# Mutating a minibinder against a GSKIP domain-containing protein

The target is a GSKIP domain-containing protein from Aureobasidium.

Target sequence: MTYEPPEGTVLPTNTFASDLAEISGIRDQILANGFALFPDRSTIEVIVMSAEFPETGWYGARLVDISDRHLLLGRQFAQAVPEALGQLLQETCDAIRDSYLLQNYRSLYPSLT

Starting binder sequence: PPSLWDAVFDLANNSDDEGTSVIHRLDDGSEVRLTLVRKEPGKSTVRVSRVDGPDIYFQIIRL

Modelled complex:
């Protein structure tokens, strides 16, 4: 019971680079899901946006098409980059499930479309 | 409607000219000025200037 995380585990804006090892795996999965969701788009990228407030940083992760600046997914914020990326990953998983459900509905009831 | 985060992303993505600025209207009707203060390969910095508070800086980073 003698180990505890440092009290400074709340990340300031200058510690973004310390998260790089956790980031790459999450980003790769987000991109895989993004290409599955948007197969006609060739320039899908993951963007991290950070907003500095005094003493505290906020992060937002987004899936975008760079060629036309189209925001594809990414609406939530977190206080750490891996958390923001995790939220985006979950959004891609939810979107895949919803797209599959819609396709199945149209296949079963084509006269309603 | 475009959020502040959307407006920051659009400025960073649409302009290569440092110093370019736009006015963005928040949901409460107040206005802020967004300025592209630095553009580097894969990283942009946008400043949000407010009447009643400190400037807020956004970093936009391609992973």
């Amino acid at each position: 019971m003698t180990y505890e995380p440092p009290e400074g585990t709340v990340l300031p804006t200058n510690t973004f680079a310390s998260d790089l090892a956790e980031i790459s795996g999450i980003r790769d999965q987000i991109l895989a899901n993004g290409f599955a969701l948007f197969p006609d788009r060739s320039t899908i990228e993951v963007i991290v946006m950070s907003a500095e407030f005094p003493e505290t940083g906020w992060y937002g992760a987004r899936l975008v098409d760079i060629s036309d600046r189209h925001l594809l997914l990414g609406r939530q914020f977190a206080q750490a980059v891996p958390e923001a990326l995790g939220q985006l990953l979950q959004e891609t998983c939810d979107a895949i499930r919803d797209s599959y459900l819609l396709q199945n509905y149209r296949s079963l009831y084509p006269s309603l479309t | 409607p475009p959020s502040l985060w959307d407006a920051v992303f659009d400025l960073a993505n649409n302009s290569d000219d440092e110093g370019t600025s736009v006015i963005h209207r928040l949901d409460d009707g107040s206005e802020v000025r967004l300025t592209l203060v630095r553009k580097e390969p894969g990283k942009s910095t946008v400043r949000v200037s407010r009447v009643d508070g400190p400037d807020i800086y956004f970093q936009i980073i391609r992973l």

All structures and outcomes here are model predictions, not experimental results.

## Trial 1

Q: Does mutating the binder's P to Q at position 2 and Q to R at position 59 leave predicted affinity intact?

A: Yes, it is about the same. Binder Q2 gains contact with target R75, and binder R59 adds a salt bridge to target E52. Packing against target F16 and I23 is lost, perhaps offsetting these gains. Neither mutation is kept.

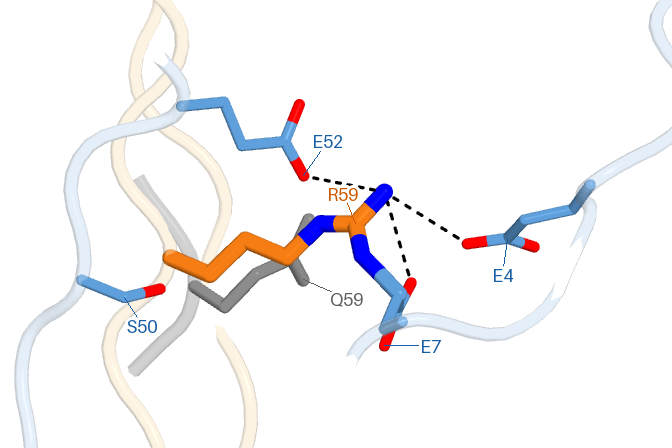
Q to R at position 59 near target S50 and E52, with the old side chain gray, the new one orange and target residues blue. Each close-up shows one of several predicted models, with close polar atoms joined by dashes; a bond that most other predictions lack is treated as absent in the text.

## Trial 2

Q: With W to L at position 5 and N to V at position 13, does the binder bind more tightly than the best design so far?

A: No; predicted binding is weaker. In the binder's first helix, W5 contacts target M49, S50, A51, W58, Y59 and F77, whereas leucine reaches only M49. Binder position 13 trades target R69 for I66. Losing the broad aromatic ring probably matters, though that change is not isolated.

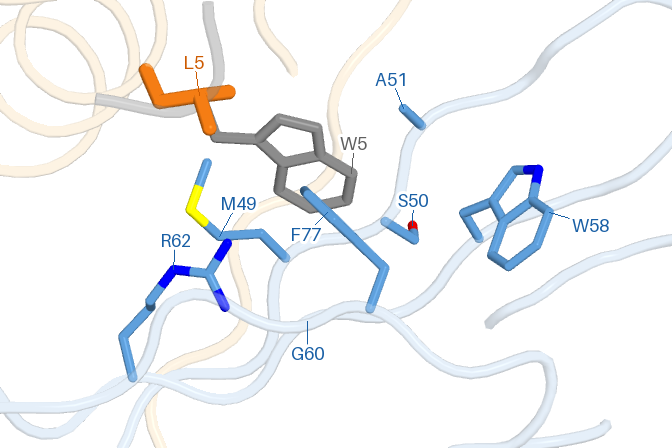
W to L at position 5, among target M49, W58 and F77.

## Trial 3

Q: Is complex formation favoured or disfavoured by V to I at position 8, P to N at position 54 and L to F at position 63?

A: Strongly disfavoured, in the prediction. The variant cannot be placed reliably on the target. Previously, binder V8 touches target M49, binder P54 has no steady partner, and the binder's terminal L63 nestles among target I23, R27, V46, V48 and L85. Phenylalanine may fit that pocket poorly.

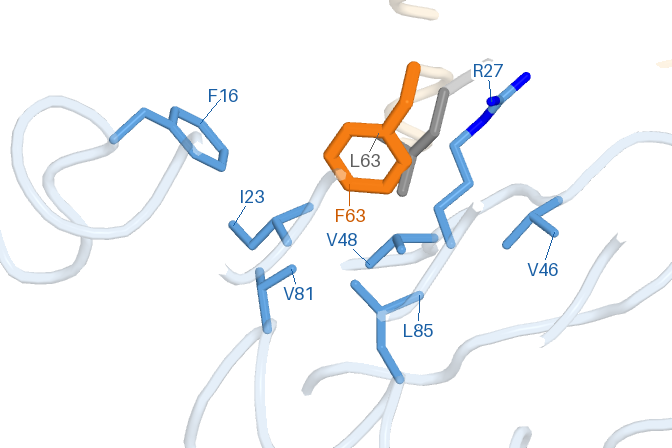
L to F at position 63, among target I23, R27, V48 and L85.

## Trial 4

Q: If the binder carried F to M at position 9 and L to E at position 63, would binding get stronger?

A: No, it is predicted to weaken greatly, and no dependable complex emerges. The binder gives up a ring lying against target M49, V64 and R69. Glutamate also brings a charge to the largely hydrophobic pocket, which is probably costly.

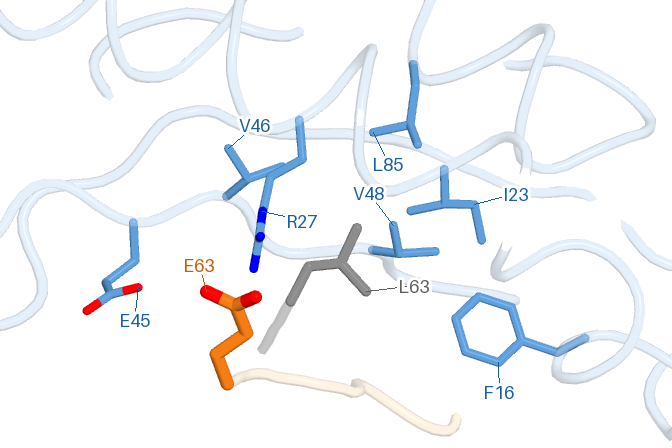
L to E at position 63, overlaid on the earlier design's pose, near target R27, V46 and L85.

## Trial 5

Q: True or false: with N to L at position 14, Q to N at position 59 and L to F at position 63, the binder no longer binds as well.

A: True, predicted binding is far weaker, with no trustworthy bound arrangement. Leucine's side chain cannot reproduce binder N14's hydrogen bond to target R69. Binder F63 is shared with trial 3, making it a suspect without proving it responsible.

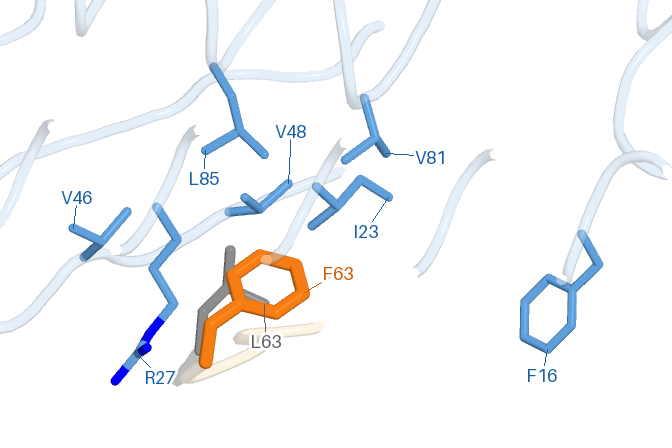
L to F at position 63, with target F16, V46, V48 and L85.

## Trial 6

Q: Do P to Q at position 2, N to L at position 13 and I to S at position 61 leave affinity intact?

A: Predicted affinity actually increases. Binder L13 keeps contact with target R69 and reaches I47, plausibly extending the helix's hydrophobic footprint. Binder S61 loses target F16 but retains the backbone hydrogen bond to V48, while binder Q2 has no steady contact. All three mutations carry forward.

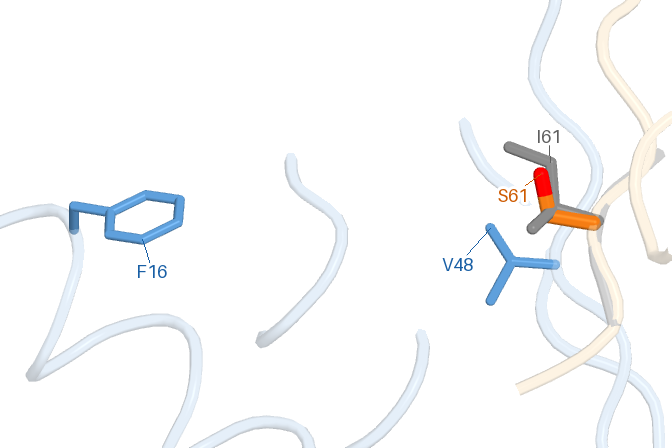
I to S at position 61, beside target F16 and V48.

## Trial 7

Q: With V to M at position 8, R to N at position 62 and L to V at position 63, does the binder bind more tightly than the best design so far?

A: No; predicted binding is much weaker, and the binder's placement is uncertain. Binder R62 forms a salt bridge with target E45 and lies against I47 and I66. Asparagine lacks that charge and reach, and valine may underfill the neighbouring pocket.

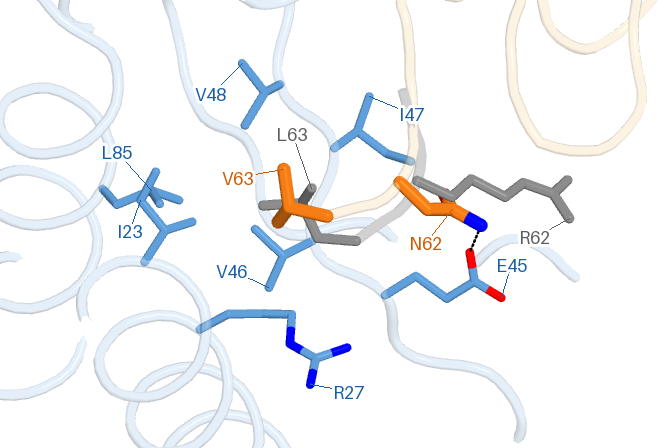
R to N at position 62 and L to V at position 63, near target E45, I47 and L85.

## Trial 8

Q: Is complex formation favoured or disfavoured by F to L at position 9 and Y to I at position 57?

A: Favoured, in the prediction. Binder L9 keeps target M49 and R62 while exchanging V64 for I47, and binder I57 preserves the backbone bond to target E52. Binder F58 gains target M49, although binder D6 loses its salt bridge to target R62. Closer hydrophobic packing may outweigh that loss. Both mutations carry forward.

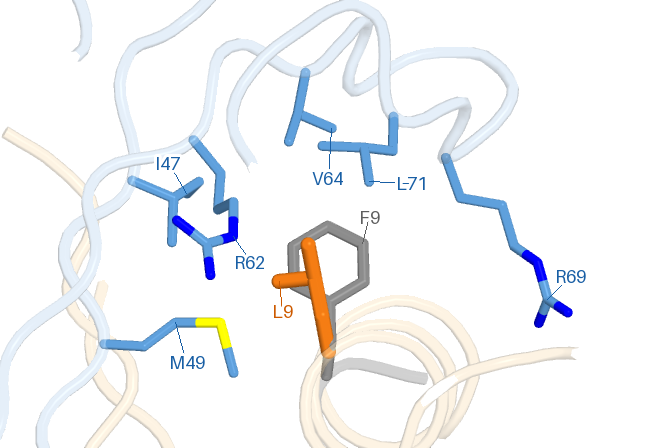
F to L at position 9, facing target I47, M49, R62 and V64.

## Trial 9

Q: If the binder carried V to A at position 51 and Q to R at position 59, would binding get stronger?

A: No, predicted binding stays about the same. Binder loop position 51 has no steady target contact either way. Binder R59 again pairs with target E52, perhaps gaining little because water competes for both charges. Neither mutation is kept.

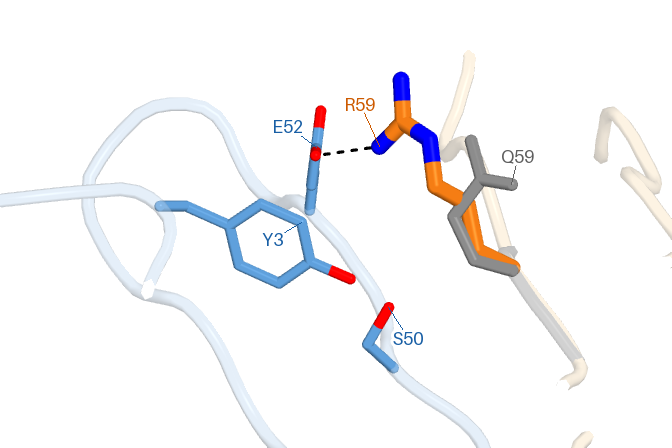
Q to R at position 59, near target Y3, S50 and E52.

## Trial 10

Q: True or false: with L to Y at position 9, I to Y at position 57 and S to I at position 61, the binder no longer binds as well.

A: True, it is predicted to bind far less well. Binder Y9 hydrogen-bonds to the backbone of target R69 but leaves I47 for V64. Binder N14 and F58 lose their packing against target R69 and M49, respectively. Both mutated strand positions keep their backbone bonds, so the bulkier residue at position 9 may be unsettling the fit.

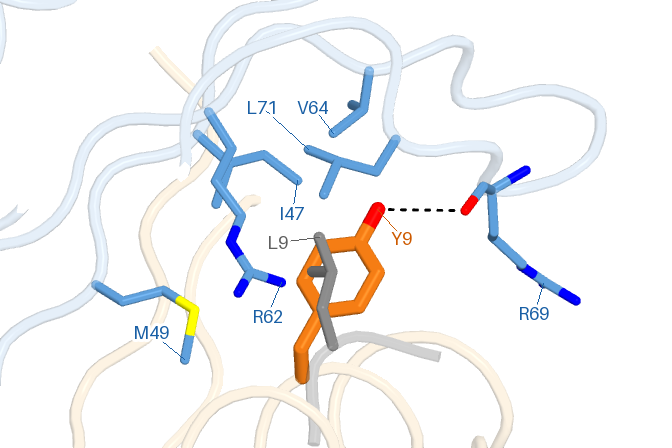
L to Y at position 9, among target I47, M49, V64 and R69.

## Trial 11

Q: Do L to K at position 13, I to F at position 57 and S to I at position 61 leave affinity intact?

A: No, predicted affinity drops sharply, leaving no reliable complex to inspect. Binder L13 rests against target R69, so lysine there may introduce charge repulsion. The two strand mutations, at positions backbone-bonded to target E52 and V48, could also contribute.

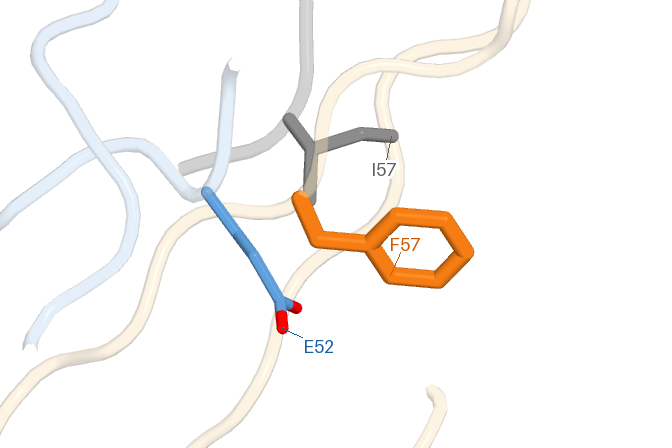
I to F at position 57, beside target E52.

## Trial 12

Q: With N to I at position 14, I to L at position 56 and Q to M at position 59, does the binder bind more tightly than the best design so far?

A: No, predicted binding is essentially unchanged. The three positions keep their respective target partners: R69, F53 and the S50 backbone. Binder D10 gains a salt bridge to target R69 and binder L13 reaches target I66, while binder F58 loses target M49. The mutations are not kept.

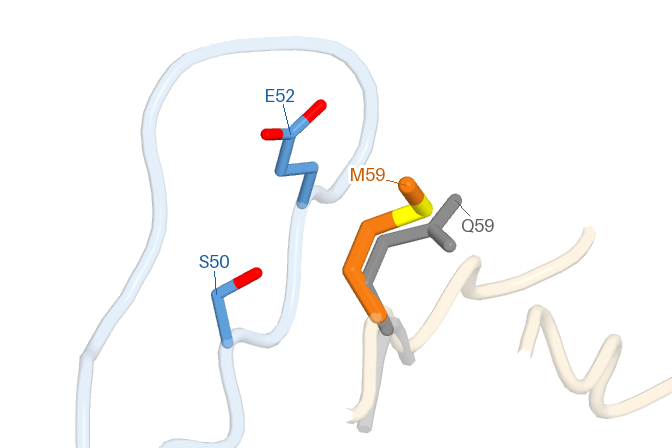
Q to M at position 59, beside target S50 and E52.

## Trial 13

Q: Is complex formation favoured or disfavoured by L to V at position 13, S to Q at position 61 and R to Q at position 62?

A: It is predicted to be disfavoured. Binder V13 still touches target R69, and binder Q61 gains target F16. Binder Q62, however, merely rests against target E45, without arginine's salt bridge or its contacts with target I47 and I66. That loss is a plausible cause.

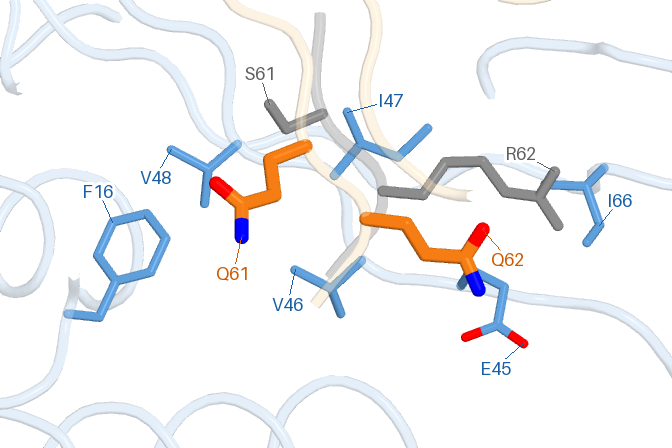
S to Q at position 61 and R to Q at position 62, near target F16, E45, I47 and I66.

## Trial 14

Q: If the binder carried E to D at position 31 and Q to R at position 59, would binding get stronger?

A: No, computed binding remains much the same. Position 31, in the binder's second strand, has no steady target contact, and the salt bridge from binder R59 to target E52 again brings no evident benefit. Neither mutation is kept.

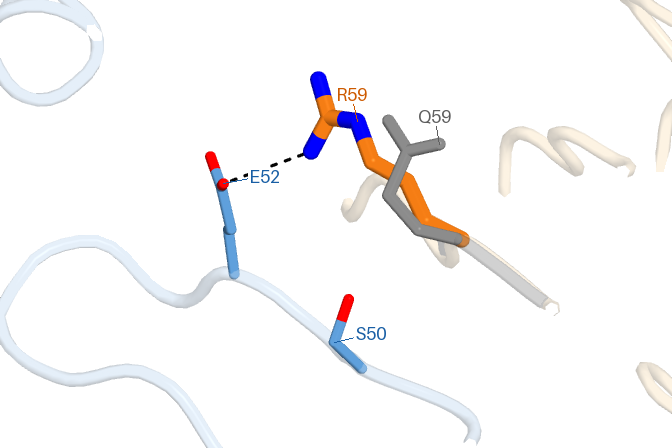
Q to R at position 59, with target S50 and E52.

## Trial 15

Q: True or false: with S to L at position 61 and L to E at position 63, the binder no longer binds as well.

A: True, predicted binding is weaker. Binder L61 keeps the backbone bond to target V48. Binder E63 only grazes target R27, E45 and V46, losing leucine's pocket packing and backbone bond to V46. A carboxylate seems a poor substitute for this hydrophobic anchor.

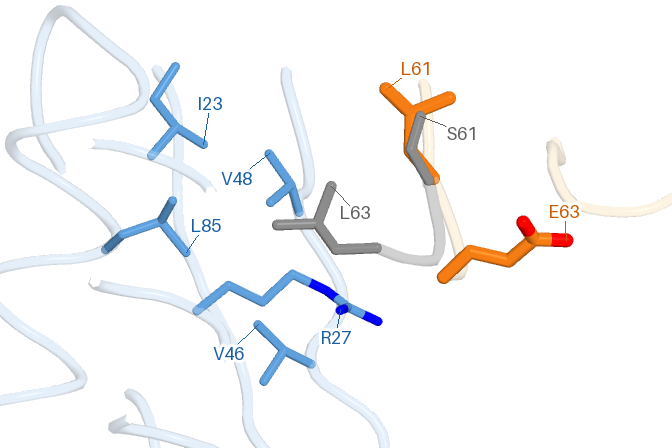
S to L at position 61 and L to E at position 63, near target R27, V46, V48 and L85.

## Trial 16

Q: Do L to K at position 13, F to V at position 58 and I to T at position 60 leave affinity intact?

A: No, predicted affinity falls steeply, and the bound position is unresolved. Binder F58 and I60 both cover target M49, and smaller or more polar replacements probably erode that cover. Binder K13 may again be repelled by target R69.

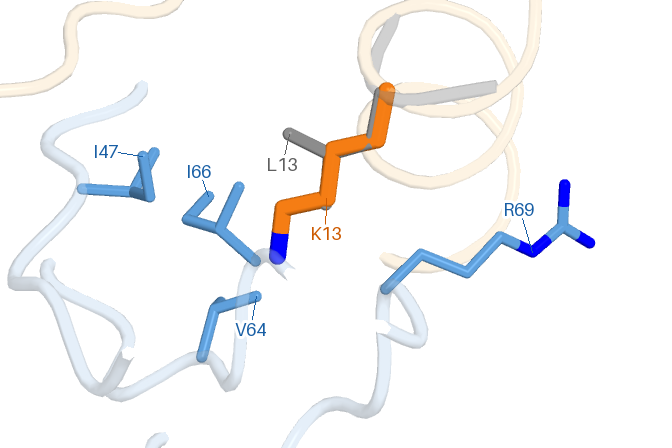
L to K at position 13, overlaid on the earlier design's pose, near target I47, I66 and R69.

## Trial 17

Q: With L to V at position 9 and I to L at position 56, does the binder bind more tightly than the best design so far?

A: No; predicted binding is far weaker. Binder V9 retains target I47 and M49 but loses target R62, and binder W5 loses target W58. Binder L56 still touches target F53 and is tolerated in trial 12. Suspicion therefore falls on valine, which is shorter than leucine and less suited to helices.

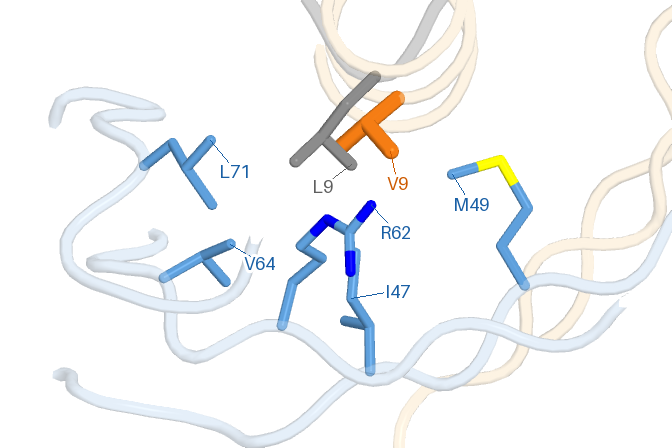
L to V at position 9, facing target I47, M49 and R62.

## Trial 18

Q: Is complex formation favoured or disfavoured by P to S at position 1, Q to R at position 59 and S to V at position 61?

A: It is predicted to be favoured. Binder S1 has no steady contact, and binder V61 keeps the backbone bond to target V48. Binder R59 adds the salt bridge to target E52 that brings no gain in earlier trials, so contacts do not explain this result. Valine's preference for strands might help. All three mutations carry forward.

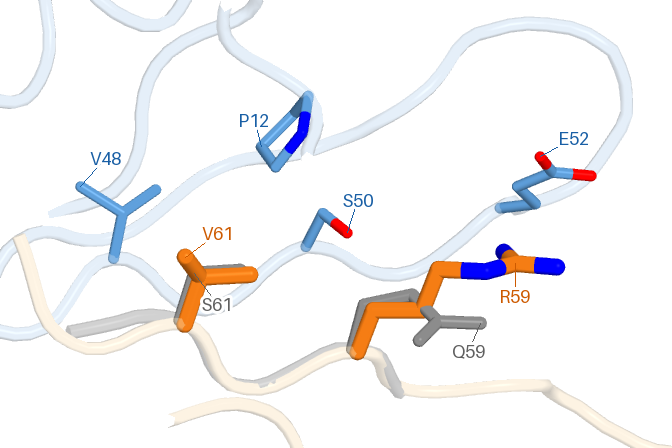
Q to R at position 59 and S to V at position 61, beside target V48, S50 and E52.

## Trial 19

Q: If the binder carried F to Y at position 58 and L to M at position 63, would binding get stronger?

A: No, it is expected to weaken greatly. Binder Y58 keeps target A51 but loses M49. Binder M63 stays in the pocket, gaining packing against target L20 and V46 but losing L85. Either the added hydroxyl or the more flexible anchor could be responsible.

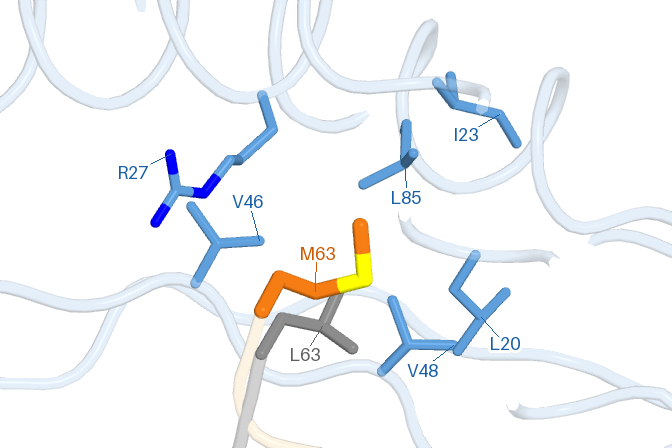
L to M at position 63, among target L20, R27, V48 and L85.

## What this target wants

The best design overall comes from trial 18 and also carries the gains of trials 6 and 8. It is predicted to bind far better than the start.

Final sequence: SQSLWDAVLDLALNSDDEGTSVIHRLDDGSEVRLTLVRKEPGKSTVRVSRVDGPDIIFRIVRL

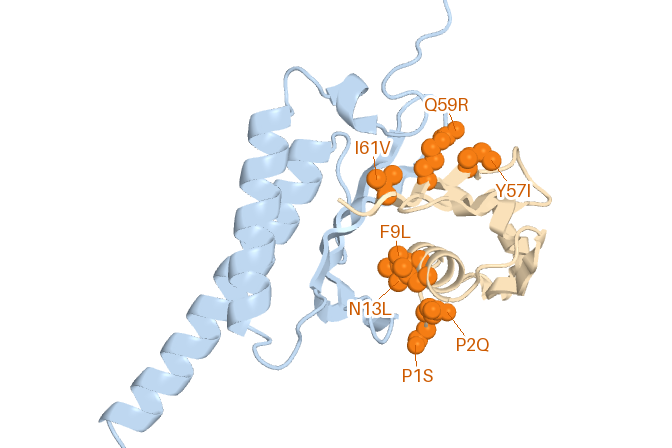
The final complex, with the target pale blue, the binder pale orange and side chains that differ from the start as orange spheres.

The predictions favour a helix and a strand that together cover target M49. On the binder's helix, they favour a broad aromatic W5, a small hydrophobic V8, and leucines at positions 9 and 13.

The binder's strand pairs with the target's backbone through positions 57, 59 and 61. Position 59 tolerates varied side chains, and the improved designs carry serine or valine at 61. Between and beside these, the predictions favour hydrophobic F58 and I60, arginine at 62 facing target E45, and leucine at 63 against target R27, V48 and L85.

They argue against replacing binder L63, since every variant doing so fares worse. They also caution against shrinking W5, tyrosine or valine at 9, lysine at 13, replacing F58, and removing the binder's charge at 62. Each of these mutations comes with others, so its individual cost remains an inference.